The site on this DUF4399 domain-containing protein poses a mixed chemical problem: its loops and strands set prolines and aliphatic side chains among aspartates, histidines, a lysine and exposed backbone. An antibody Fv must cover the nonpolar patches while leaving the polar groups with partners or water.

Target: MKTFMSRAALAGLMLGASMLASAADIPRTKAPEGASVFIVTPVNGDTVAKTFKVKFGVSDISLAPAGDQTPHTGHHHLLVDVDKLPAENMPIPADAQHIHFGKAQTETELTLAPGKHTLQLELGDKNHVPFDPPIVSEKITITVK

Starting Fv: VH: QVQLQESGPGLVKPSETLSLTCTVSGFSLSTNSIHWVRQAPGKGLEWLGVISGTGVIFYNTPFTSRLTISVDTSKNQFSLKLSSVTAADTAVYYCARLNHWYLDHWGQGTLVTVSS VL: EIVLTQSPDFQSVTPKEKVTITCRASQSLDIFLHWYQQKPDQSPKLLIKHISTLESGIPSRFSGSGSGTDFTLTINSLEAEDAATYYCQQSYELPWTFGQGTKLEIK

This is the structural model for those sequences.
Amino acid sequence: MKTFMSRAALAGLMLGASMLASAADIPRTKAPEGASVFIVTPVNGDTVAKTFKVKFGVSDISLAPAGDQTPHTGHHHLLVDVDKLPAENMPIPADAQHIHFGKAQTETELTLAPGKHTLQLELGDKNHVPFDPPIVSEKITITVK
Amino acid sequence: QVQLQESGPGLVKPSETLSLTCTVSGFSLSTNSIHWVRQAPGKGLEWLGVISGTGVIFYNTPFTSRLTISVDTSKNQFSLKLSSVTAADTAVYYCARLNHWYLDHWGQGTLVTVSS
Amino acid sequence: EIVLTQSPDFQSVTPKEKVTITCRASQSLDIFLHWYQQKPDQSPKLLIKHISTLESGIPSRFSGSGSGTDFTLTINSLEAEDAATYYCQQSYELPWTFGQGTKLEIK
Repeated sequence: MKTFMSRAALAGLMLGASMLASAADIPRTKAPEGASVFIVTPVNGDTVAKTFKVKFGVSDISLAPAGDQTPHTGHHHLLVDVDKLPAENMPIPADAQHIHFGKAQTETELTLAPGKHTLQLELGDKNHVPFDPPIVSEKITITVK
Repeated sequence: QVQLQESGPGLVKPSETLSLTCTVSGFSLSTNSIHWVRQAPGKGLEWLGVISGTGVIFYNTPFTSRLTISVDTSKNQFSLKLSSVTAADTAVYYCARLNHWYLDHWGQGTLVTVSS
Repeated sequence: EIVLTQSPDFQSVTPKEKVTITCRASQSLDIFLHWYQQKPDQSPKLLIKHISTLESGIPSRFSGSGSGTDFTLTINSLEAEDAATYYCQQSYELPWTFGQGTKLEIK
């Protein structure tokens, strides 16, 4: 947080927020008991075309659009070539390698450069934050022609 | 220091291919992606597509048949090719780095004019 | 795709006054709404991320608020250097989209 910018008479004059930060991390949602996520296709070791479909599955948790308040629901985030899982107390990144499916989609098309790539799913709660504990799939490796 | 610099021809003839390069430094390609955004004169920003340093690619729908984005990590270079250009493709072209959710560093932009 | 509609398109404003720019999304964006500033003949610059968090180095006179589909950028005590075009941008889903822009001129 902004605890480091001023010292003397700190309280009175400068209430800026910047430095650190919404001081608290975003609250996490407890994972439903037994909840899991997995990649239906492709499977580990598959060779695929440059553009191909990925299908997602879940068990013991339901899908809902992001922002939906329904208990025990989440939505998919597809991690592509992501070595370490995202920080658990912040929203999952939304970028080319962290693809957000906020309308509760269960499949997508990917276009990847030739070579080996990894895929892994992680569910986000209504605020795009990983569940507690995280609900993640096994990481698969595929080869793109 | 994060830096991005677009380069390419200033003038391209109609029906030809527009080719641009974005040279980057000061950050790891393995954890970042480069987005391409253009701005026609006097108009707003138009998102074209993205590529990560590992080759994950998305194109904006109107451009899927004409746009190719690529990366050469050995040269810290990202490339854009837009085929079959018309005057409507005249714009300033930017490359920008994504920091998780937002584009926190932008190149200076390079103007490409499509004219006979 | 998600459409972002800004209001107003253009505003002539007086220094020291408060300015409010709105951005309306065609669907809920959750926290994935960001604001950029583009001064004449310059590249866009990130101003506010995730609705309300100021980017490092941005003056505290800028603030963001909103939720769901309705978002607001506020400039308190406008300064001459704030003359620019402001864009909202969503990163909720690909393809990413920008609002059409709001141009502020001083005086």

All structures and shifts in binding described here are a model's predictions, not experimental observations. Numbering is sequential along each chain. Binder residues are marked VH or VL, and the template is the best design so far.

## Round 1

Problem: What follows from VH H100L, in CDR-H3?

Solution: Predicted binding is about level, so the template stays. Leucine rests on target P93 as histidine does, suggesting that either can cover the proline. Elsewhere, VH T54 loses its hydrogen bond to target Q97.

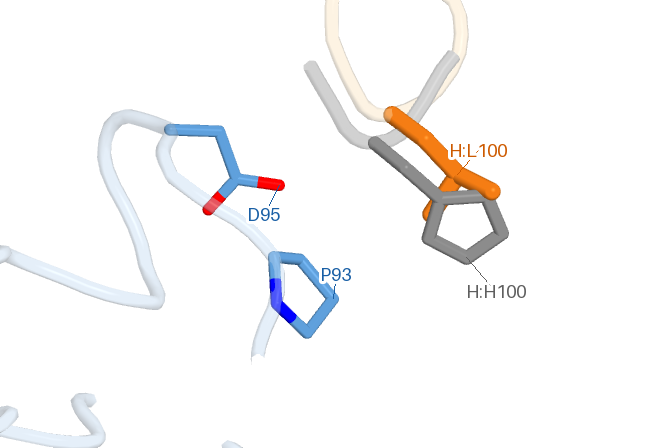
VH H100L beside target P93 and D95, with the old side chain gray, the new one orange and target residues blue. In every panel, a dashed line is a polar contact in that particular model; some don't hold up in repeat predictions, and the text doesn't count them.

## Round 2

Problem: How does VH T54K, in CDR-H2, fare?

Solution: The model finds it far less likely to bind. Threonine hydrogen-bonds to target D81 and Q97, whereas the lysine variant cannot be placed reliably. Although lysine could pair with aspartate, a short polar side chain seems to fit better.

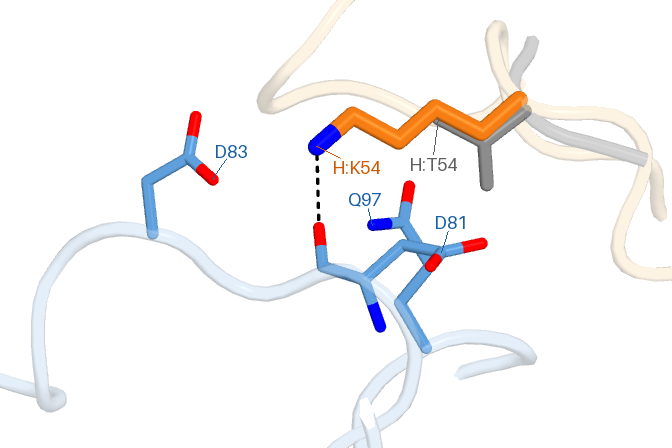
VH T54K with target D81, D83 and Q97.

## Round 3

Problem: What comes of VH T54H/I57Q in CDR-H2 with VL D30Y/F32Y in CDR-L1?

Solution: Binding becomes less likely, by the model. The pose moves, and VH H54 trades threonine's bonds to target D81 and Q97 for packing against V80, A96 and L112. It also takes over the backbone bond to target T111 as VH Q57 disengages. VL Y30 leaves target H128 for N127, while VL Y32 keeps H128 and reaches P91 and N127. No single change can be blamed.

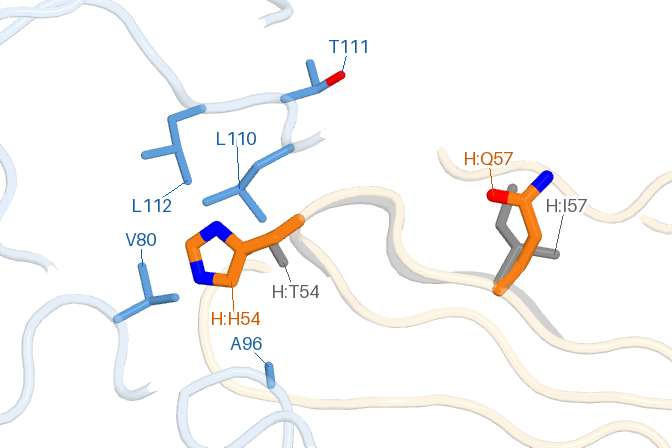
VH T54H/I57Q near target V80, A96, T111 and L112, with the old binder overlaid on the new pose.

## Round 4

Problem: How does VH S30Q/G55W/H100F with VL Y92H, spanning four loops, compare?

Solution: It is predicted to be far less likely to bind, and no dependable pose emerges. In the template, VH G55 bonds backbone to backbone with target A113, and VL Y92 lies against target H100 and G102. Tryptophan may crowd the glycine's position, but the four effects cannot be separated.

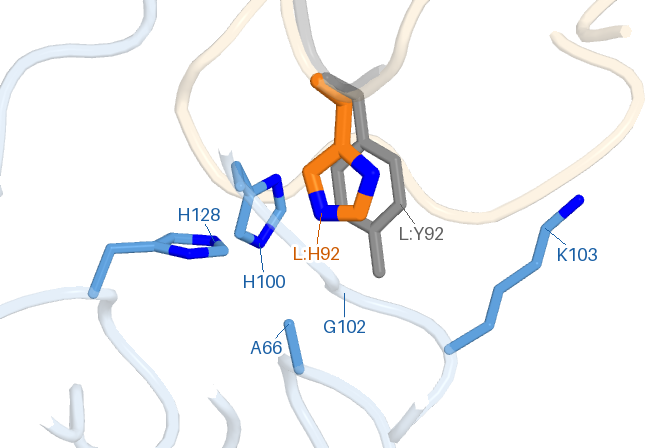
VL Y92H overlaid on the template's pose, near target A66, H100 and G102.

## Round 5

Problem: What does VL L94F, in CDR-L3, do?

Solution: By the model, it is far more likely to bind, and it becomes the template. Leucine has no lasting contact, while phenylalanine presses against target D95 and A96. The larger ring apparently bridges a gap.

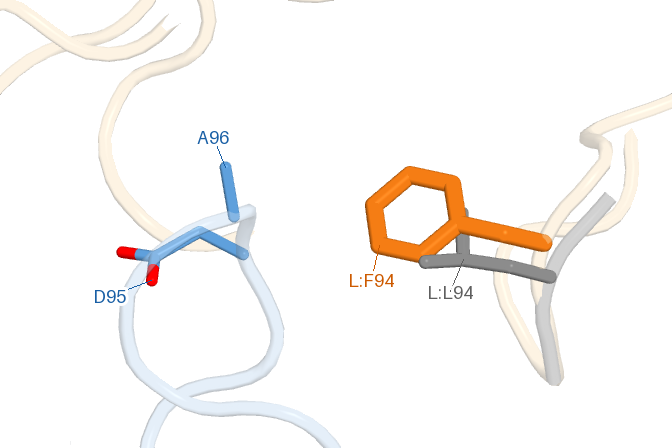
VL L94F with target D95 and A96.

## Round 6

Problem: What is the effect of VL F32I, in CDR-L1?

Solution: The computed likelihood of binding falls. Phenylalanine lies against target H100 and H128, and isoleucine holds neither. The pose moves, and VL F94 loses target D95. A flat ring probably reaches these histidines better than a short, branched chain.

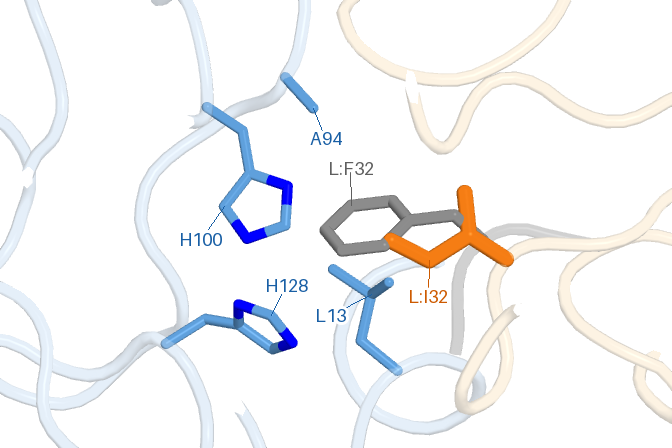
VL F32I with target A94, H100 and H128.

## Round 7

Problem: How does VH G55T/V56Y in CDR-H2 perform with VL Q27E/F32R in CDR-L1?

Solution: The model rates it far less likely to bind and settles on no pose. The changes touch the backbone bond to target A113, packing around target V80 and L112, a hydrogen bond to target K103 and the histidine contacts. Crowding in CDR-H2 is plausible but not isolated.

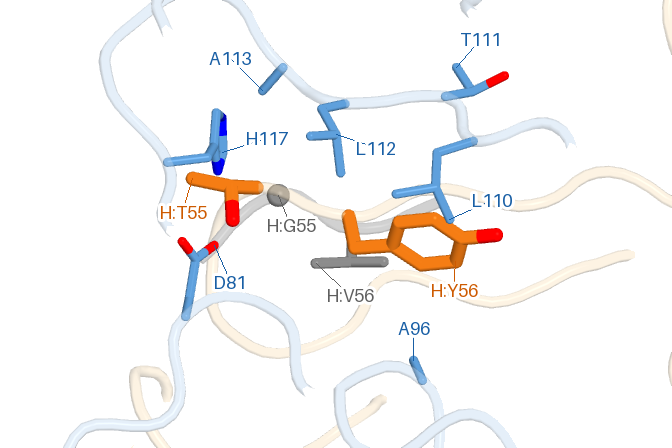
VH G55T/V56Y overlaid on the template's pose, near target A96, L112 and A113.

## Round 8

Problem: What happens with VH V56H alone?

Solution: Binding is far less likely in the prediction. Valine nestles among target V80, A96, Q97 and L112, while the histidine variant has no trustworthy placement. This mostly nonpolar hollow presumably suits a compact aliphatic group over a larger polar ring.

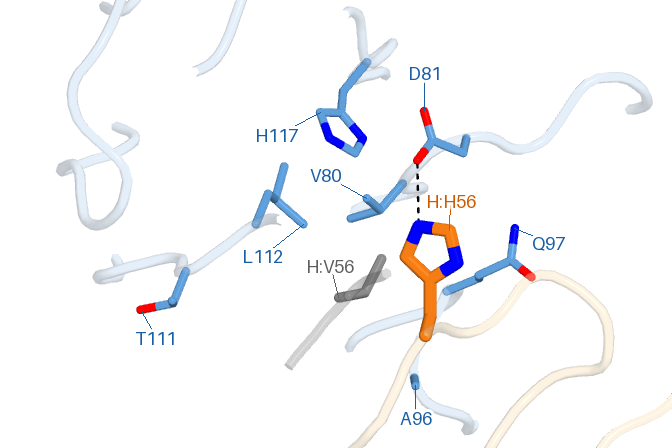
VH V56H with target V80, A96, Q97 and L112.

## Round 9

Problem: Where does VL S91N, in CDR-L3, lead?

Solution: The variant is more likely to bind, by the model, and is carried forward. Serine makes no stable contact, and asparagine only grazes target A94. As the pose adjusts, VL I31 meets target H128 and VH S52 loses its hydrogen bond to target Q97. The benefit may therefore be indirect.

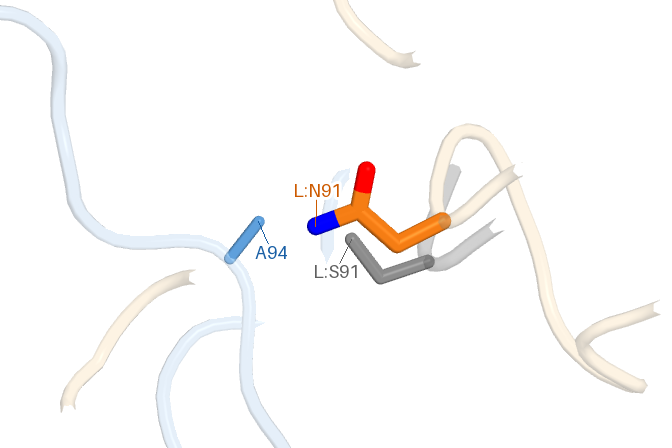
VL S91N beside target A94.

## Round 10

Problem: What results from VL E93Q, also in CDR-L3?

Solution: The model makes binding less likely. Glutamate forms a salt bridge with target K103, which glutamine merely brushes in a shifted pose. Since the two are similar in size, the lost charge is the likely cause.

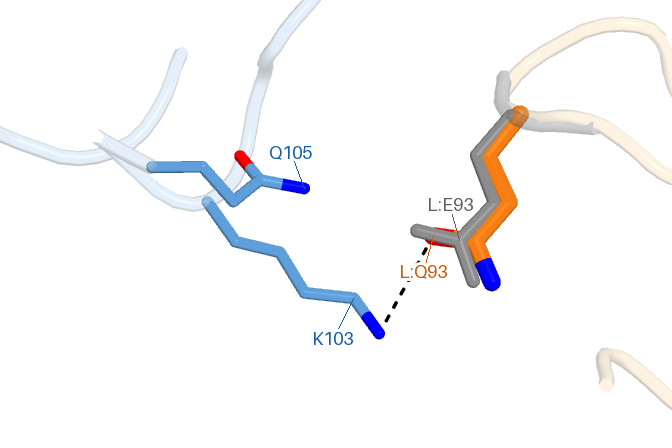
VL E93Q with target K103 and Q105.

## Round 11

Problem: How does VL I31F, in CDR-L1, compare?

Solution: The predicted chance of binding rises, giving a new template. Isoleucine touches only target H128, whereas phenylalanine spans H128 and P91. Covering the proline seems to outweigh the loss of packing between VL D30 and target H128.

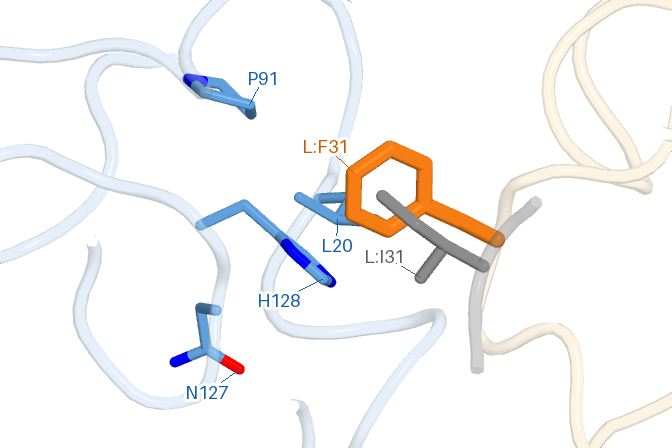
VL I31F with target P91, N127 and H128.

## Round 12

Problem: What does VH S52Q, in CDR-H2, bring?

Solution: This variant is far less likely to bind, according to the model. Serine sits against target Q97, and with glutamine no convincing complex appears. There may be too little room for the longer side chain.

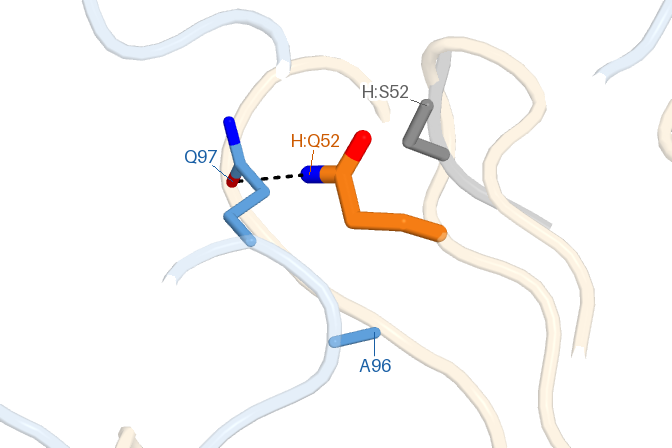
VH S52Q with target A96 and Q97.

## Round 13

Problem: What follows from VH S28P/L98D (CDR-H1 and H3) with VL E55D/Y92F (CDR-L2 and L3)?

Solution: The model judges binding more likely, and all four changes enter the template. VL F92 gives up tyrosine's hydrogen bond to target G102, keeps its packing on target H100 and G102, and adds A66. VH D98 replaces leucine's packing on target D95 with a nearby like charge, normally a penalty. Neither VH P28 nor VL D55 makes steady contact.

Elsewhere, hydrogen bonds form from VH S30 to target Q97 and from VL N91 to target A94, and VL D30 packs against target H128 again. Credit belongs only to the set.

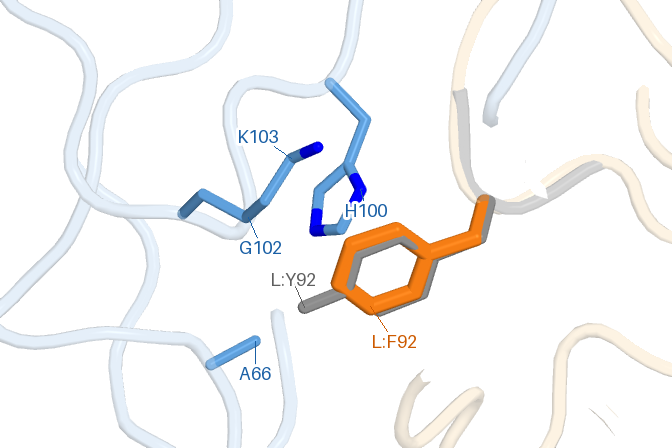
VL Y92F with target A66, H100, G102 and K103.

## Round 14

Problem: How does VL W96Y, in CDR-L3, fare?

Solution: It is about as likely to bind, by the model, so the template stands. Both rings only skim target A94 and D95, which may explain the tolerance. VL N91 loses its bond to target A94 without evident cost.

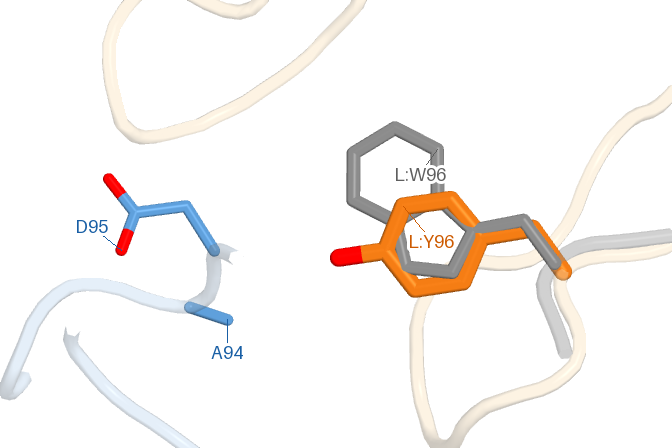
VL W96Y with target A94 and D95.

## What the target wants

The best design comes from round 13 and carries VH S28P/L98D with VL I31F/E55D/S91N/Y92F/L94F. The model places it confidently and finds it far more likely to bind than the start.

Final Fv: VH: QVQLQESGPGLVKPSETLSLTCTVSGFPLSTNSIHWVRQAPGKGLEWLGVISGTGVIFYNTPFTSRLTISVDTSKNQFSLKLSSVTAADTAVYYCARDNHWYLDHWGQGTLVTVSS VL: EIVLTQSPDFQSVTPKEKVTITCRASQSLDFFLHWYQQKPDQSPKLLIKHISTLDSGIPSRFSGSGSGTDFTLTINSLEAEDAATYYCQQNFEFPWTFGQGTKLEIK

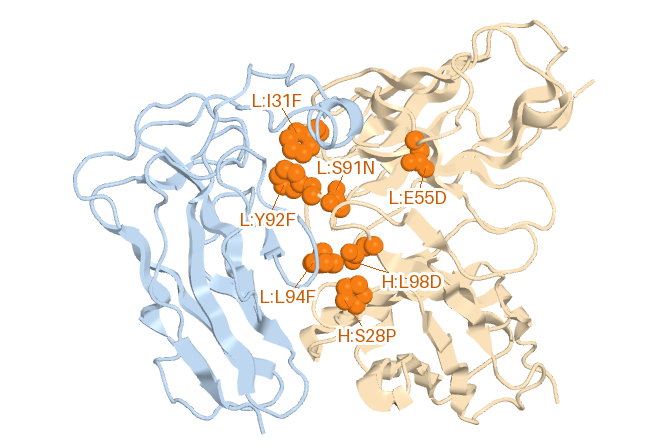
The final complex, with the target pale blue, the binder pale orange and side chains that differ from the start as orange spheres.

The predictions favor phenylalanine at VL 94 against target D95 and A96, and at VL 31 and 32 around target P91, H100 and H128. They also favor asparagine at VL 91 and a negative charge at VL 93, facing target K103. VH W101 covers target P91 through A94, though no round varies it.

In CDR-H2 they favor compact side chains: VH S52 by target Q97, polar VH T54 by target D81, and aliphatic VH V56 by target V80 and L112. VH G55 and I57 supply backbone bonds alongside them. By the model, the things to avoid are enlarging VH 52, 54 or 56, removing the ring at VL 32 and neutralizing VL 93.